# Designing a nanobody against a DUF5678 domain-containing protein

The target, a DUF5678 domain-containing protein from a Planctomycetota bacterium: MISAEFRANRQNFPEAELEKYRGHWVAFRADGRSIIAHAATIEDLQQRLAEQSHKPDEVVVERVLDEDSCLGAEEL

The starting nanobody, numbered sequentially rather than by an antibody scheme: QVKLEESGGGLVQAGGSLRLSCAASGSISGNVFMGWFRQAPGKEREFVADINSFGIYTYYADSVKGRFTIYRDNYKNTVYLQMNSLKPEDTAVYYCNAWVSRGGGDYWGQGTQVTVSS

Structure prediction before any mutation:
């Protein structure tokens, strides 16, 4: 569930921190205050979360856009 | 500037089924989290279900688990709520919600009435 607390904290999350993960998948804490895992693929991220014993309702998963890695030559 | 259009509401007998649809349009950048809330007369709006970006994780209120299924067509930015085994207590206006992680804020549809008769 995307809580009001997550939404508020995510809106205030520094963009410079997100930029570190361009083209990666990240898992936020359910409250949105920090990134607790990241990986290049969603499959790797899901495995890392399982290894850390995180349940799906404890995290919010997002992909950080990577404009340099869009399909073909097209920028997104 | 996201617009949400709900459809699929109506009158149905207890034990019946309905499928709600919500199409999102407009300028959508970043991750979009979509879901459903409902509000019965005289009650506060309550969470029903949501689905994260790309359709990987779904979440349900305890009152609808096993009866309702949320799913998403990422190519159309459309979310669906399949409602089975409907009960009179499911009667409410159902609202689609979209939250955009970048540039953000909540977007709400105008609501669609679901009425379950005994």
């Amino acid at each position: 569930m995307i809580s009001a607390e997550f939404r508020a904290n995510r809106q205030n999350f520094p963009e410079a921190e997100l930029e570190k993960y361009r083209g990666h998948w990240v898992a936020f804490r359910a409250d949105g205050r920090s990134i607790i895992a990241h990986a290049a693929t969603i499959e790797d991220l899901q495995q890392r979360l399982a290894e850390q014993s995180h349940k799906p309702d404890e995290v919010v998963v997002e992909r950080v856009l990577d404009e340099d890695s869009c399909l073909g030559a097209e920028e997104l | 500037q996201v617009k949400l259009e709900e459809s699929g509401g109506g009158l149905v007998q207890a034990g019946g089924s309905l499928r709600l649809s919500c199409a999102a349009s407009g300028s959508i950048s970043g991750n979009v989290f979509m879901g459903w809330f409902r509000q019965a007369p005289g009650k506060e709006r309550e969470f029903v279900a949501d689905i994260n970006s790309f359709g990987i994780y779904t979440y349900y209120a305890d009152s609808v688990k096993g009866r309702f299924t949320i799913y998403r067509d990422n190519y159309k930015n459309t979310v669906y709520l399949q409602m089975n085994s409907l009960k009179p207590e499911d009667t409410a206006v159902y609202y689609c919600n979209a939250w955009v992680s970048r540039g953000g804020g909540d977007y709400w549809g105008q609501g669609t009435q679901v009425t379950v008769s005994s």

However plausible they seem, all structures and binding effects here are computed, not measured.

## 1. F33R

Binder F33, in CDR1, rests against the target's I2, V60 and E62. Is F33R predicted to improve binding, or is it a liability?

It's a liability, and the starting design remains the parent sequence. The complex can no longer be placed with confidence. Arginine might have paired with E62, but a charged group is probably a poor cover for the hydrophobic I2 and V60.

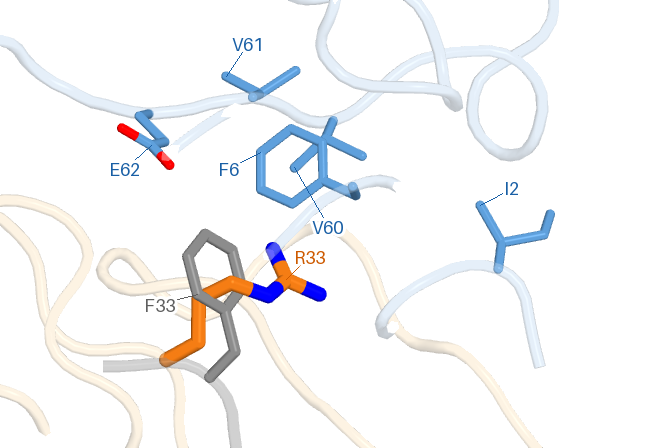
F33R near target I2, V60 and E62, with the old side chain in gray, the new one in orange and target residues in blue. Throughout, dashed lines are the polar contacts of just the one model drawn; the discussion ignores those that don't recur across predictions.

## 2. R102G

In CDR3, binder R102 forms a salt bridge with target E15. Does R102G increase predicted binding, decrease it or leave it unchanged?

It increases it, and this variant becomes the parent sequence. Glycine only grazes target R10, while binder W99 gains contact with target I2. The salt bridge appears dispensable, perhaps because it came with the cost of holding a long, positive side chain near R10.

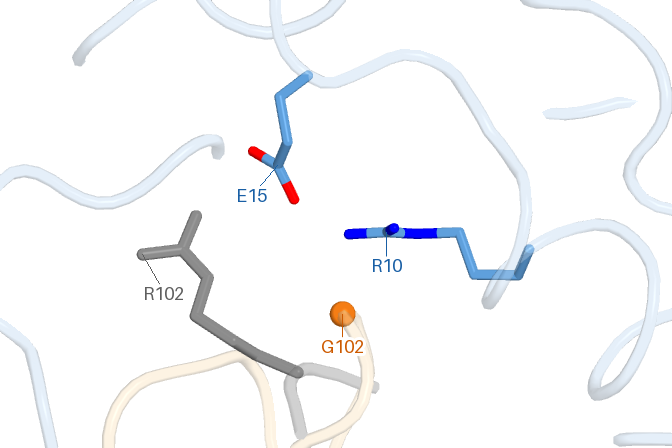
R102G with target R10 and E15.

## 3. F54Y/Y57F

In CDR2, binder F54 lies against target W25 and R63, and binder Y57 against target P56 and V61. Is the F54Y/Y57F variant expected to be a stronger binder?

No, it is predicted to bind about as well, so neither mutation is kept. Both rings retain their partners. Adding one hydroxyl and removing another may matter little here, or the two effects may cancel.

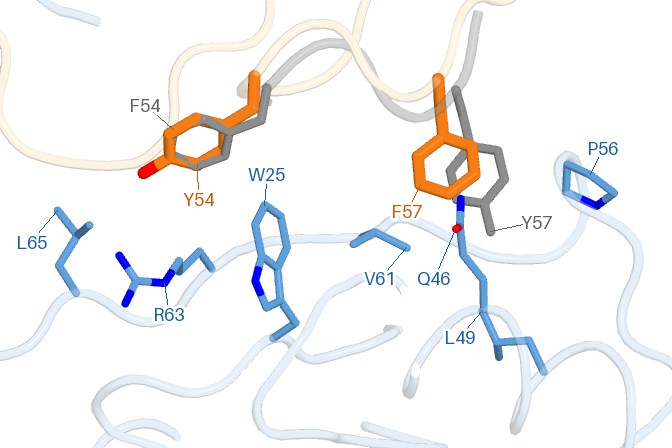
F54Y/Y57F among target W25, P56, V61 and R63.

## 4. W99Y

The binder's W99, in CDR3, spans target I2, F6, R7 and R10. Should we expect W99Y to help binding or to hurt it?

The prediction is that it hurts, and W99 stays. Tyrosine still reaches I2, F6 and R7 but loses R10. Tryptophan's larger ring system probably covers this helical face more completely.

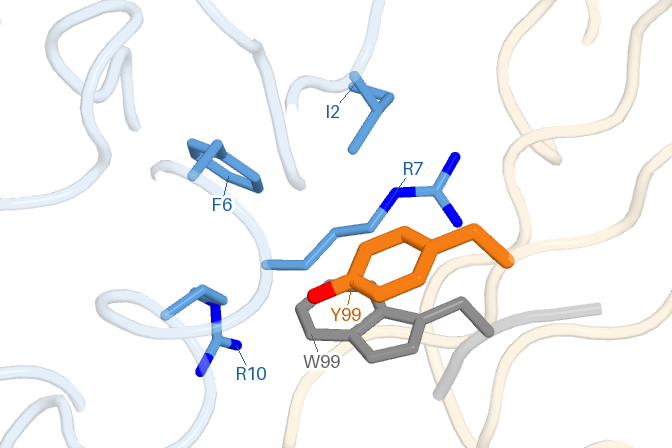
W99Y against target I2, F6, R7 and R10.

## 5. N52Q/F54Y

Binder N52, in CDR2, only brushes target V61, while F54 contacts target W25 and R63. With N52Q/F54Y, does modelled binding rise, fall or hold steady?

It rises, and both mutations enter the parent sequence. The binder repositions, and Q52 lies against target I2 and V60 while hydrogen bonding to the backbone of V59 and V61. Y54 adds target E74, and binder M34 picks up target L76. Glutamine's extra methylene plausibly brings its amide within reach of the target strand, although neither mutation is tested alone.

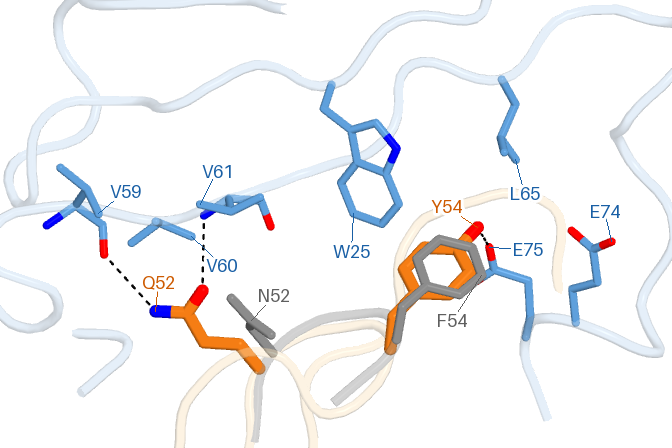
N52Q/F54Y with target W25, V59, V60, V61 and E74.

## 6. V32R

Binder V32, in CDR1, touches L76, the target's last residue. Does V32R make a stronger binder in the predictions?

No, a much weaker one, and it is discarded. Arginine still touches L76, and the backbone of binder G103 gains a hydrogen bond to target Q11. However, M34 loses L76, and Q52 loses both V60 and its bond to V59. The long, charged side chain seems to disturb the fit beyond its own site.

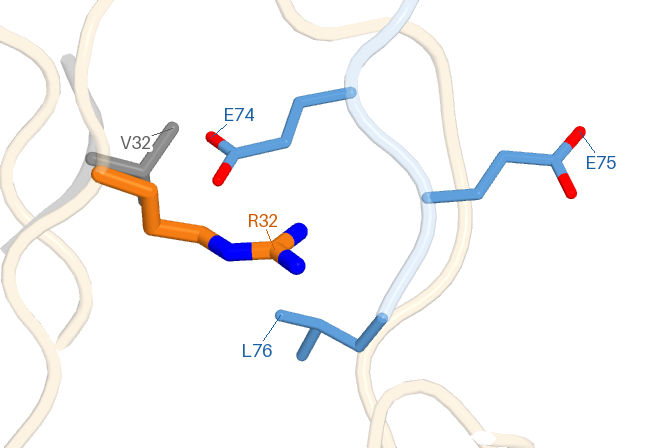
V32R beside target E74, E75 and L76.

## 7. V32N

Asparagine is closer in size to the binder valine that contacts target L76. Is V32N a predicted asset or a liability?

It's a severe liability, so valine stays. No reliable arrangement of the complex emerges, leaving no contacts to inspect. Since a small, neutral residue also fares badly, the trouble may be polarity more than bulk.

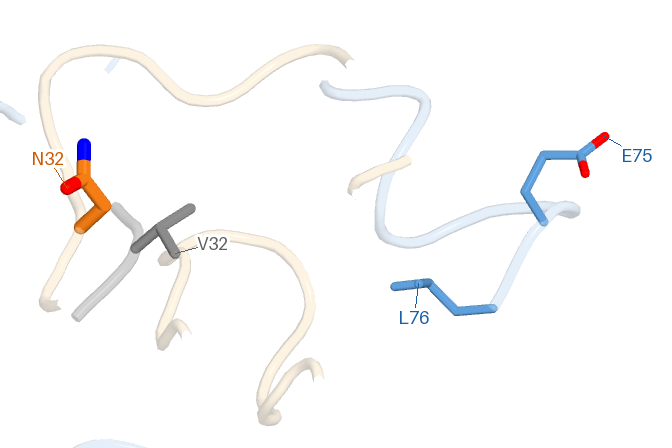
V32N near target E75 and L76.

## 8. V32T

Threonine keeps the branched shape of binder V32, the neighbor of target L76, but trades a methyl for a hydroxyl. Is computed binding increased, decreased or unchanged by V32T?

It is sharply decreased, and the parent sequence stands. T32 finds no lasting partner, and the binder moves. CDR3 gains contacts with target Q11, but N31 loses its hydrogen bond to target E62, M34 loses L76, and D50 loses target M1. Together, these substitutions suggest that position 32 needs a nonpolar side chain.

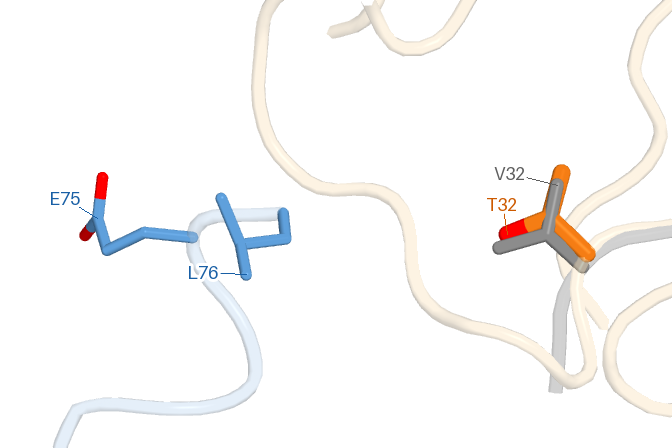
V32T near target E75 and L76.

## 9. Y54K/Y59R

Binder Y54 contacts target W25, R63 and E74. Binder Y59, also in CDR2, lies against target M1, P56 and D57 and hydrogen bonds to the backbone of the last two. Would Y54K/Y59R be expected to bind more tightly?

No, far more weakly, and the pair is dropped. In the displaced complex, K54 merely skims E75 and L76, R59 keeps only M1, and Q52 loses its bond to target V59. Nearby acidic residues apparently do not let positive charges stand in for rings, though we cannot divide the blame.

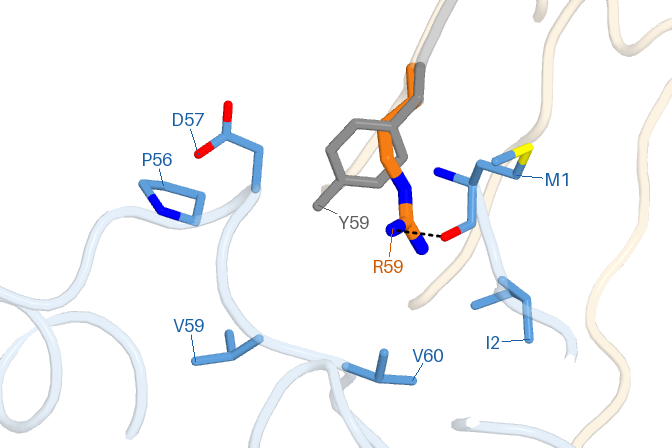
Y59R with target M1, P56, D57 and V59.

## 10. F33I/Y57E

Binder F33 covers target I2, V60 and E62, and binder Y57 covers target P56 and V61. Does F33I/Y57E improve modelled binding or impair it?

It impairs it greatly, and both rings are retained. The variant has no trustworthy predicted placement. Isoleucine offers less surface than phenylalanine, and glutamate brings a charge to a nonpolar patch, so either could be responsible.

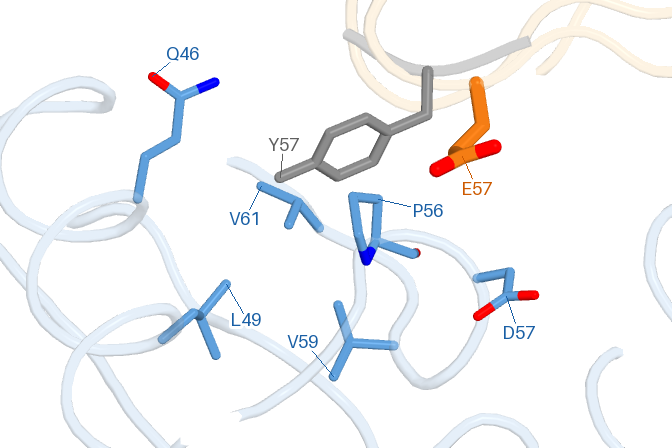
Y57E near target Q46, L49, P56 and V61.

## 11. S29M/Q52Y

In CDR1, binder S29 has only glancing contact with target L65 and C70. Binder Q52 touches target I2 and V60 and bonds to the backbone of V59 and V61. Which way, if at all, does S29M/Q52Y move predicted binding?

Down, so the parent sequence is unchanged. M29 just grazes target L71. Y52 keeps I2 and V60 but forfeits the backbone hydrogen bonds, and binder I28 and M34 lose target L76. The missing amide is a likely cause, though methionine may contribute.

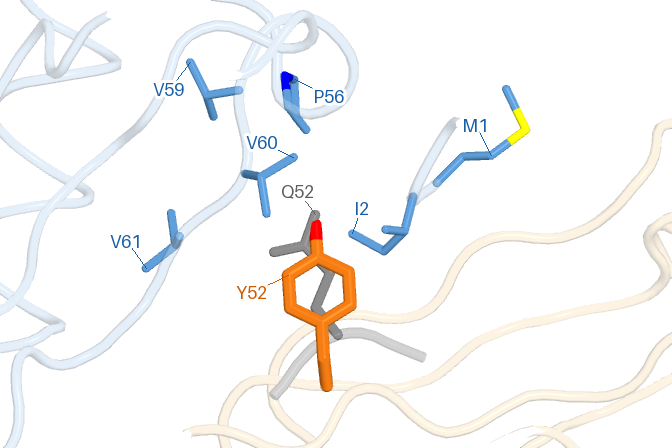
Q52Y with target I2, V59, V60 and V61.

## 12. Y57I

The ring of binder Y57 sits on target P56 and V61, both nonpolar. Is the Y57I variant predicted to be a stronger binder?

No, it's far weaker and is set aside. Isoleucine touches the same residues, yet the binder shifts, and its I28, M34 and N77 all lose target L76. Hydrophobicity alone seems insufficient, and tyrosine's shape may help set the angle at which the proteins meet.

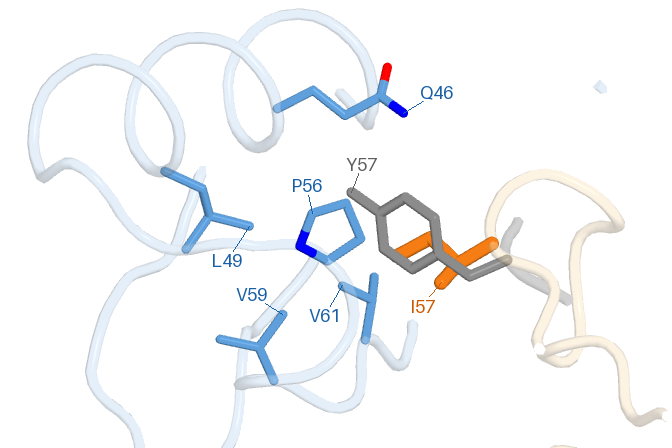
Y57I with target L49, P56, V59 and V61.

## 13. S29W

Binder S29 makes only fleeting contact with target L65 and C70. Is S29W computed to be a benefit or a liability?

It's a liability, and serine remains. Tryptophan settles on nothing in the target, and binder Y54 loses target E74. Extra bulk at this edge appears to buy no useful contact.

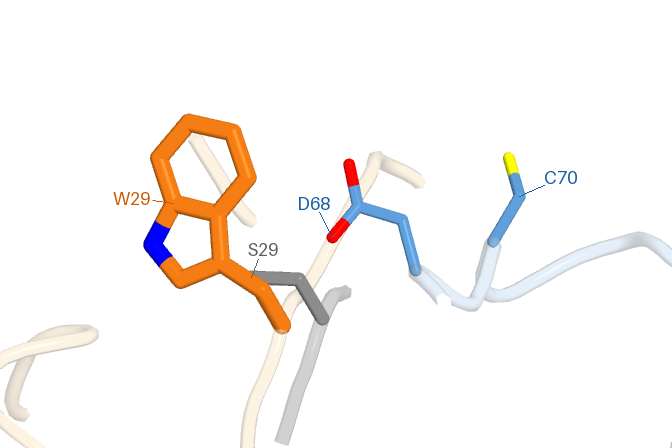
S29W near target D68 and C70.

## 14. S53D/Y57I

In CDR2, binder S53 lightly touches target V61 and E75, while binder Y57 rests on target P56 and V61. Does S53D/Y57I raise predicted binding, lower it or leave it alone?

It lowers it, and neither mutation is carried forward. The binder moves, D53 has no consistent partner, I57 keeps only P56, and Y54 loses target E74. The drop is smaller than for Y57I alone, which the contacts do not explain.

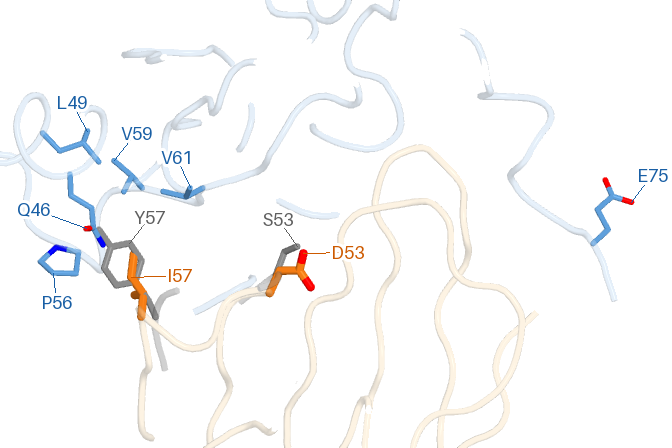
S53D/Y57I with target P56, V61 and E75.

## 15. S53K/Y59W

Binder S53 skims target V61 and E75. Binder Y59 contacts target M1, P56 and D57, with hydrogen bonds to the backbone of P56 and D57. Do the predictions make S53K/Y59W a stronger binder?

No, a much weaker one, which is not kept. K53 only brushes target L76. W59 touches M1, I2 and D57 but loses P56 and the hydrogen bonds, and other binder residues lose target E74 and L76. Tyrosine's hydroxyl may be important, although the lysine could share the blame.

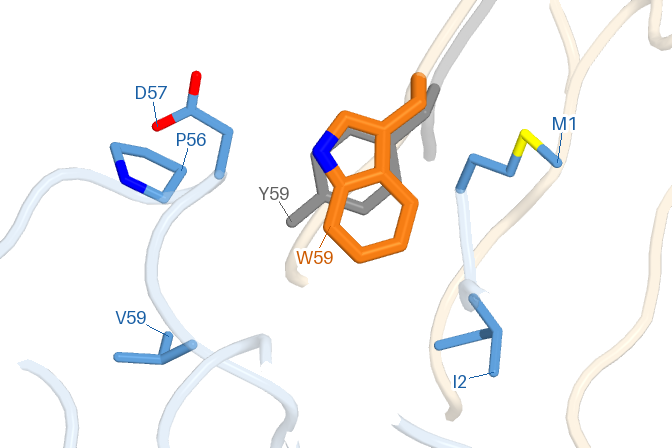
Y59W with target M1, I2, P56 and D57.

## 16. S101T/G102S

In CDR3, binder S101 lies against target R10 and hydrogen bonds to target E62, while G102 grazes R10. Is S101T/G102S expected to strengthen binding or undermine it?

It undermines it badly, so the parent sequence holds. T101 keeps R10 but loses E62, and S102 bonds to target E15. The binder shifts, and Q52 loses its bond to target V59. As with R102, reaching E15 seems to offer little, and threonine's added methyl may crowd the loop.

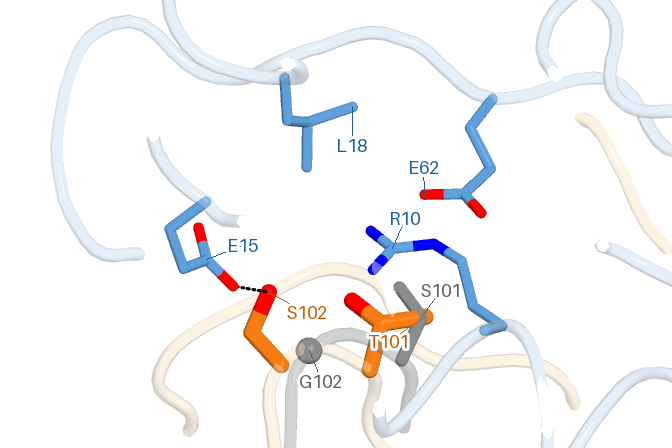
S101T/G102S with target R10, E15 and E62.

## 17. N31D/Y57A

Binder N31, in CDR1, lies against target E62 and hydrogen bonds to it and to the backbone of R63. Binder Y57 covers target P56 and V61. Under N31D/Y57A, is modelled binding higher, lower or the same?

Much lower, and the variant is abandoned. D31 still touches E62 and bonds to the R63 backbone, but its hydrogen bond to E62 is gone. A57 makes no stable contact, and the binder is displaced. Repulsion between the acids and loss of the ring are both plausible causes.

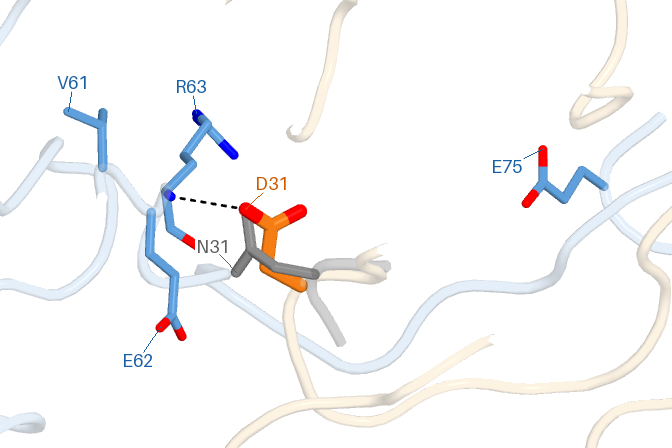
N31D with target E62 and R63.

## 18. F33Y/G102P

Binder F33 rests on target I2, V60 and E62, and binder G102 is in slight contact with target R10. Is F33Y/G102P predicted to bind more strongly?

Yes, and it becomes the parent sequence. Y33 keeps I2 and V60 and, in place of the E62 contact, hydrogen bonds to the backbone of V61. P102 meets target L65, and S101 gains a hydrogen bond to R10. The improvement comes even though N31 loses its bond to E62, and I28 and M34 lose target L76. The hydroxyl may anchor the ring while proline steadies CDR3, but their contributions cannot be separated.

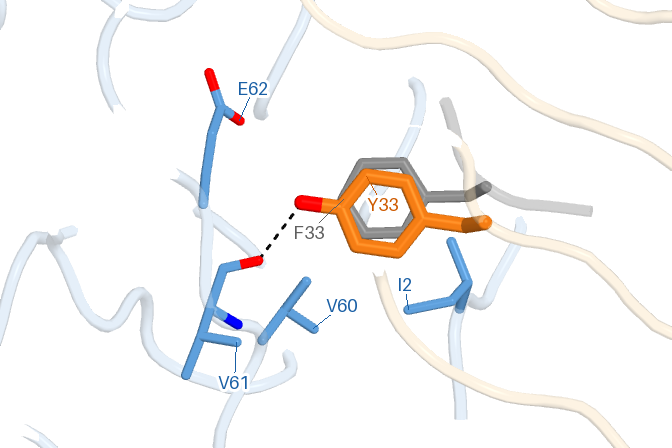
F33Y with target I2, V60, V61 and E62.

## 19. Y57F

Binder Y57 now contacts target Q46, P56, V59 and V61. Does Y57F improve predicted binding, or is it a liability?

It's a liability, and tyrosine stays. Phenylalanine keeps P56, V59 and V61 but trades Q46 for L49, suggesting that the hydroxyl suits the polar edge of this patch. The same mutation was part of a neutral pair in trial 3, where F54Y or the different parent sequence may have masked its cost.

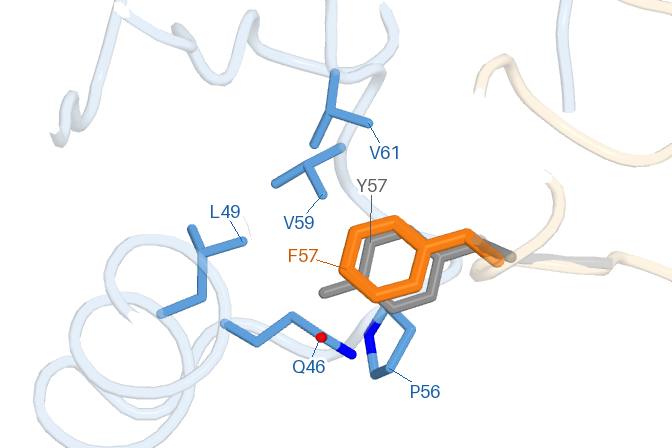
Y57F with target Q46, L49, P56, V59 and V61.

## What this target wants from a binder

The best design comes from trial 18 and differs from the start by F33Y/N52Q/F54Y/R102P. It is predicted to bind far better than the starting nanobody, with a confidently modelled interface.

Its sequence: QVKLEESGGGLVQAGGSLRLSCAASGSISGNVYMGWFRQAPGKEREFVADIQSYGIYTYYADSVKGRFTIYRDNYKNTVYLQMNSLKPEDTAVYYCNAWVSPGGGDYWGQGTQVTVSS

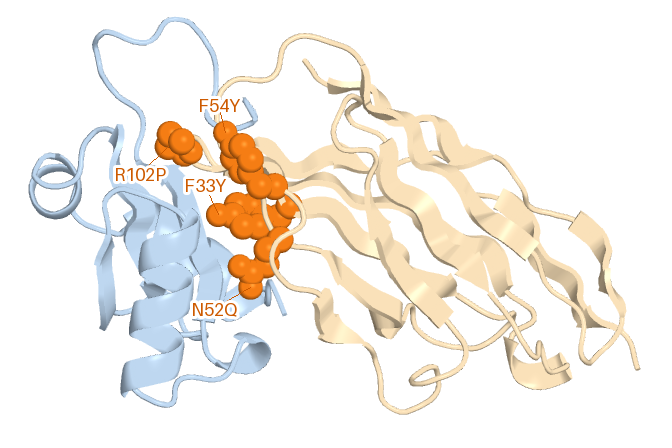
The whole final complex, with the target in pale blue, the binder in pale orange and side chains that differ from the start as orange spheres.

The predictions favor a binder that covers target I2 and V60 while hydrogen bonding to the backbone of V59 and V61. Binder Y33 and Q52 each combine nonpolar contact with a polar tip for this purpose. Aromatic residues surround them: Y54 against target W25, Y57 on the P56 and V61 patch, and Y59 against M1 and D57.

In CDR3, the predictions favor tryptophan at 99, spanning target I2, F6, R7 and R10, with serine at 101 bonding to R10 and E62, and proline or glycine at 102. Binder N97 and D106 engage target R7, and F47, D50 and I56 also make contacts, but none of these is varied.

In CDR1, the modelled preferences are valine at 32, a small residue at 29 and, less certainly, asparagine at 31. The predictions argue against polar residues at 32, against replacing the interface rings with charged or aliphatic side chains, and against adding charge or bulk simply because a possible partner lies nearby.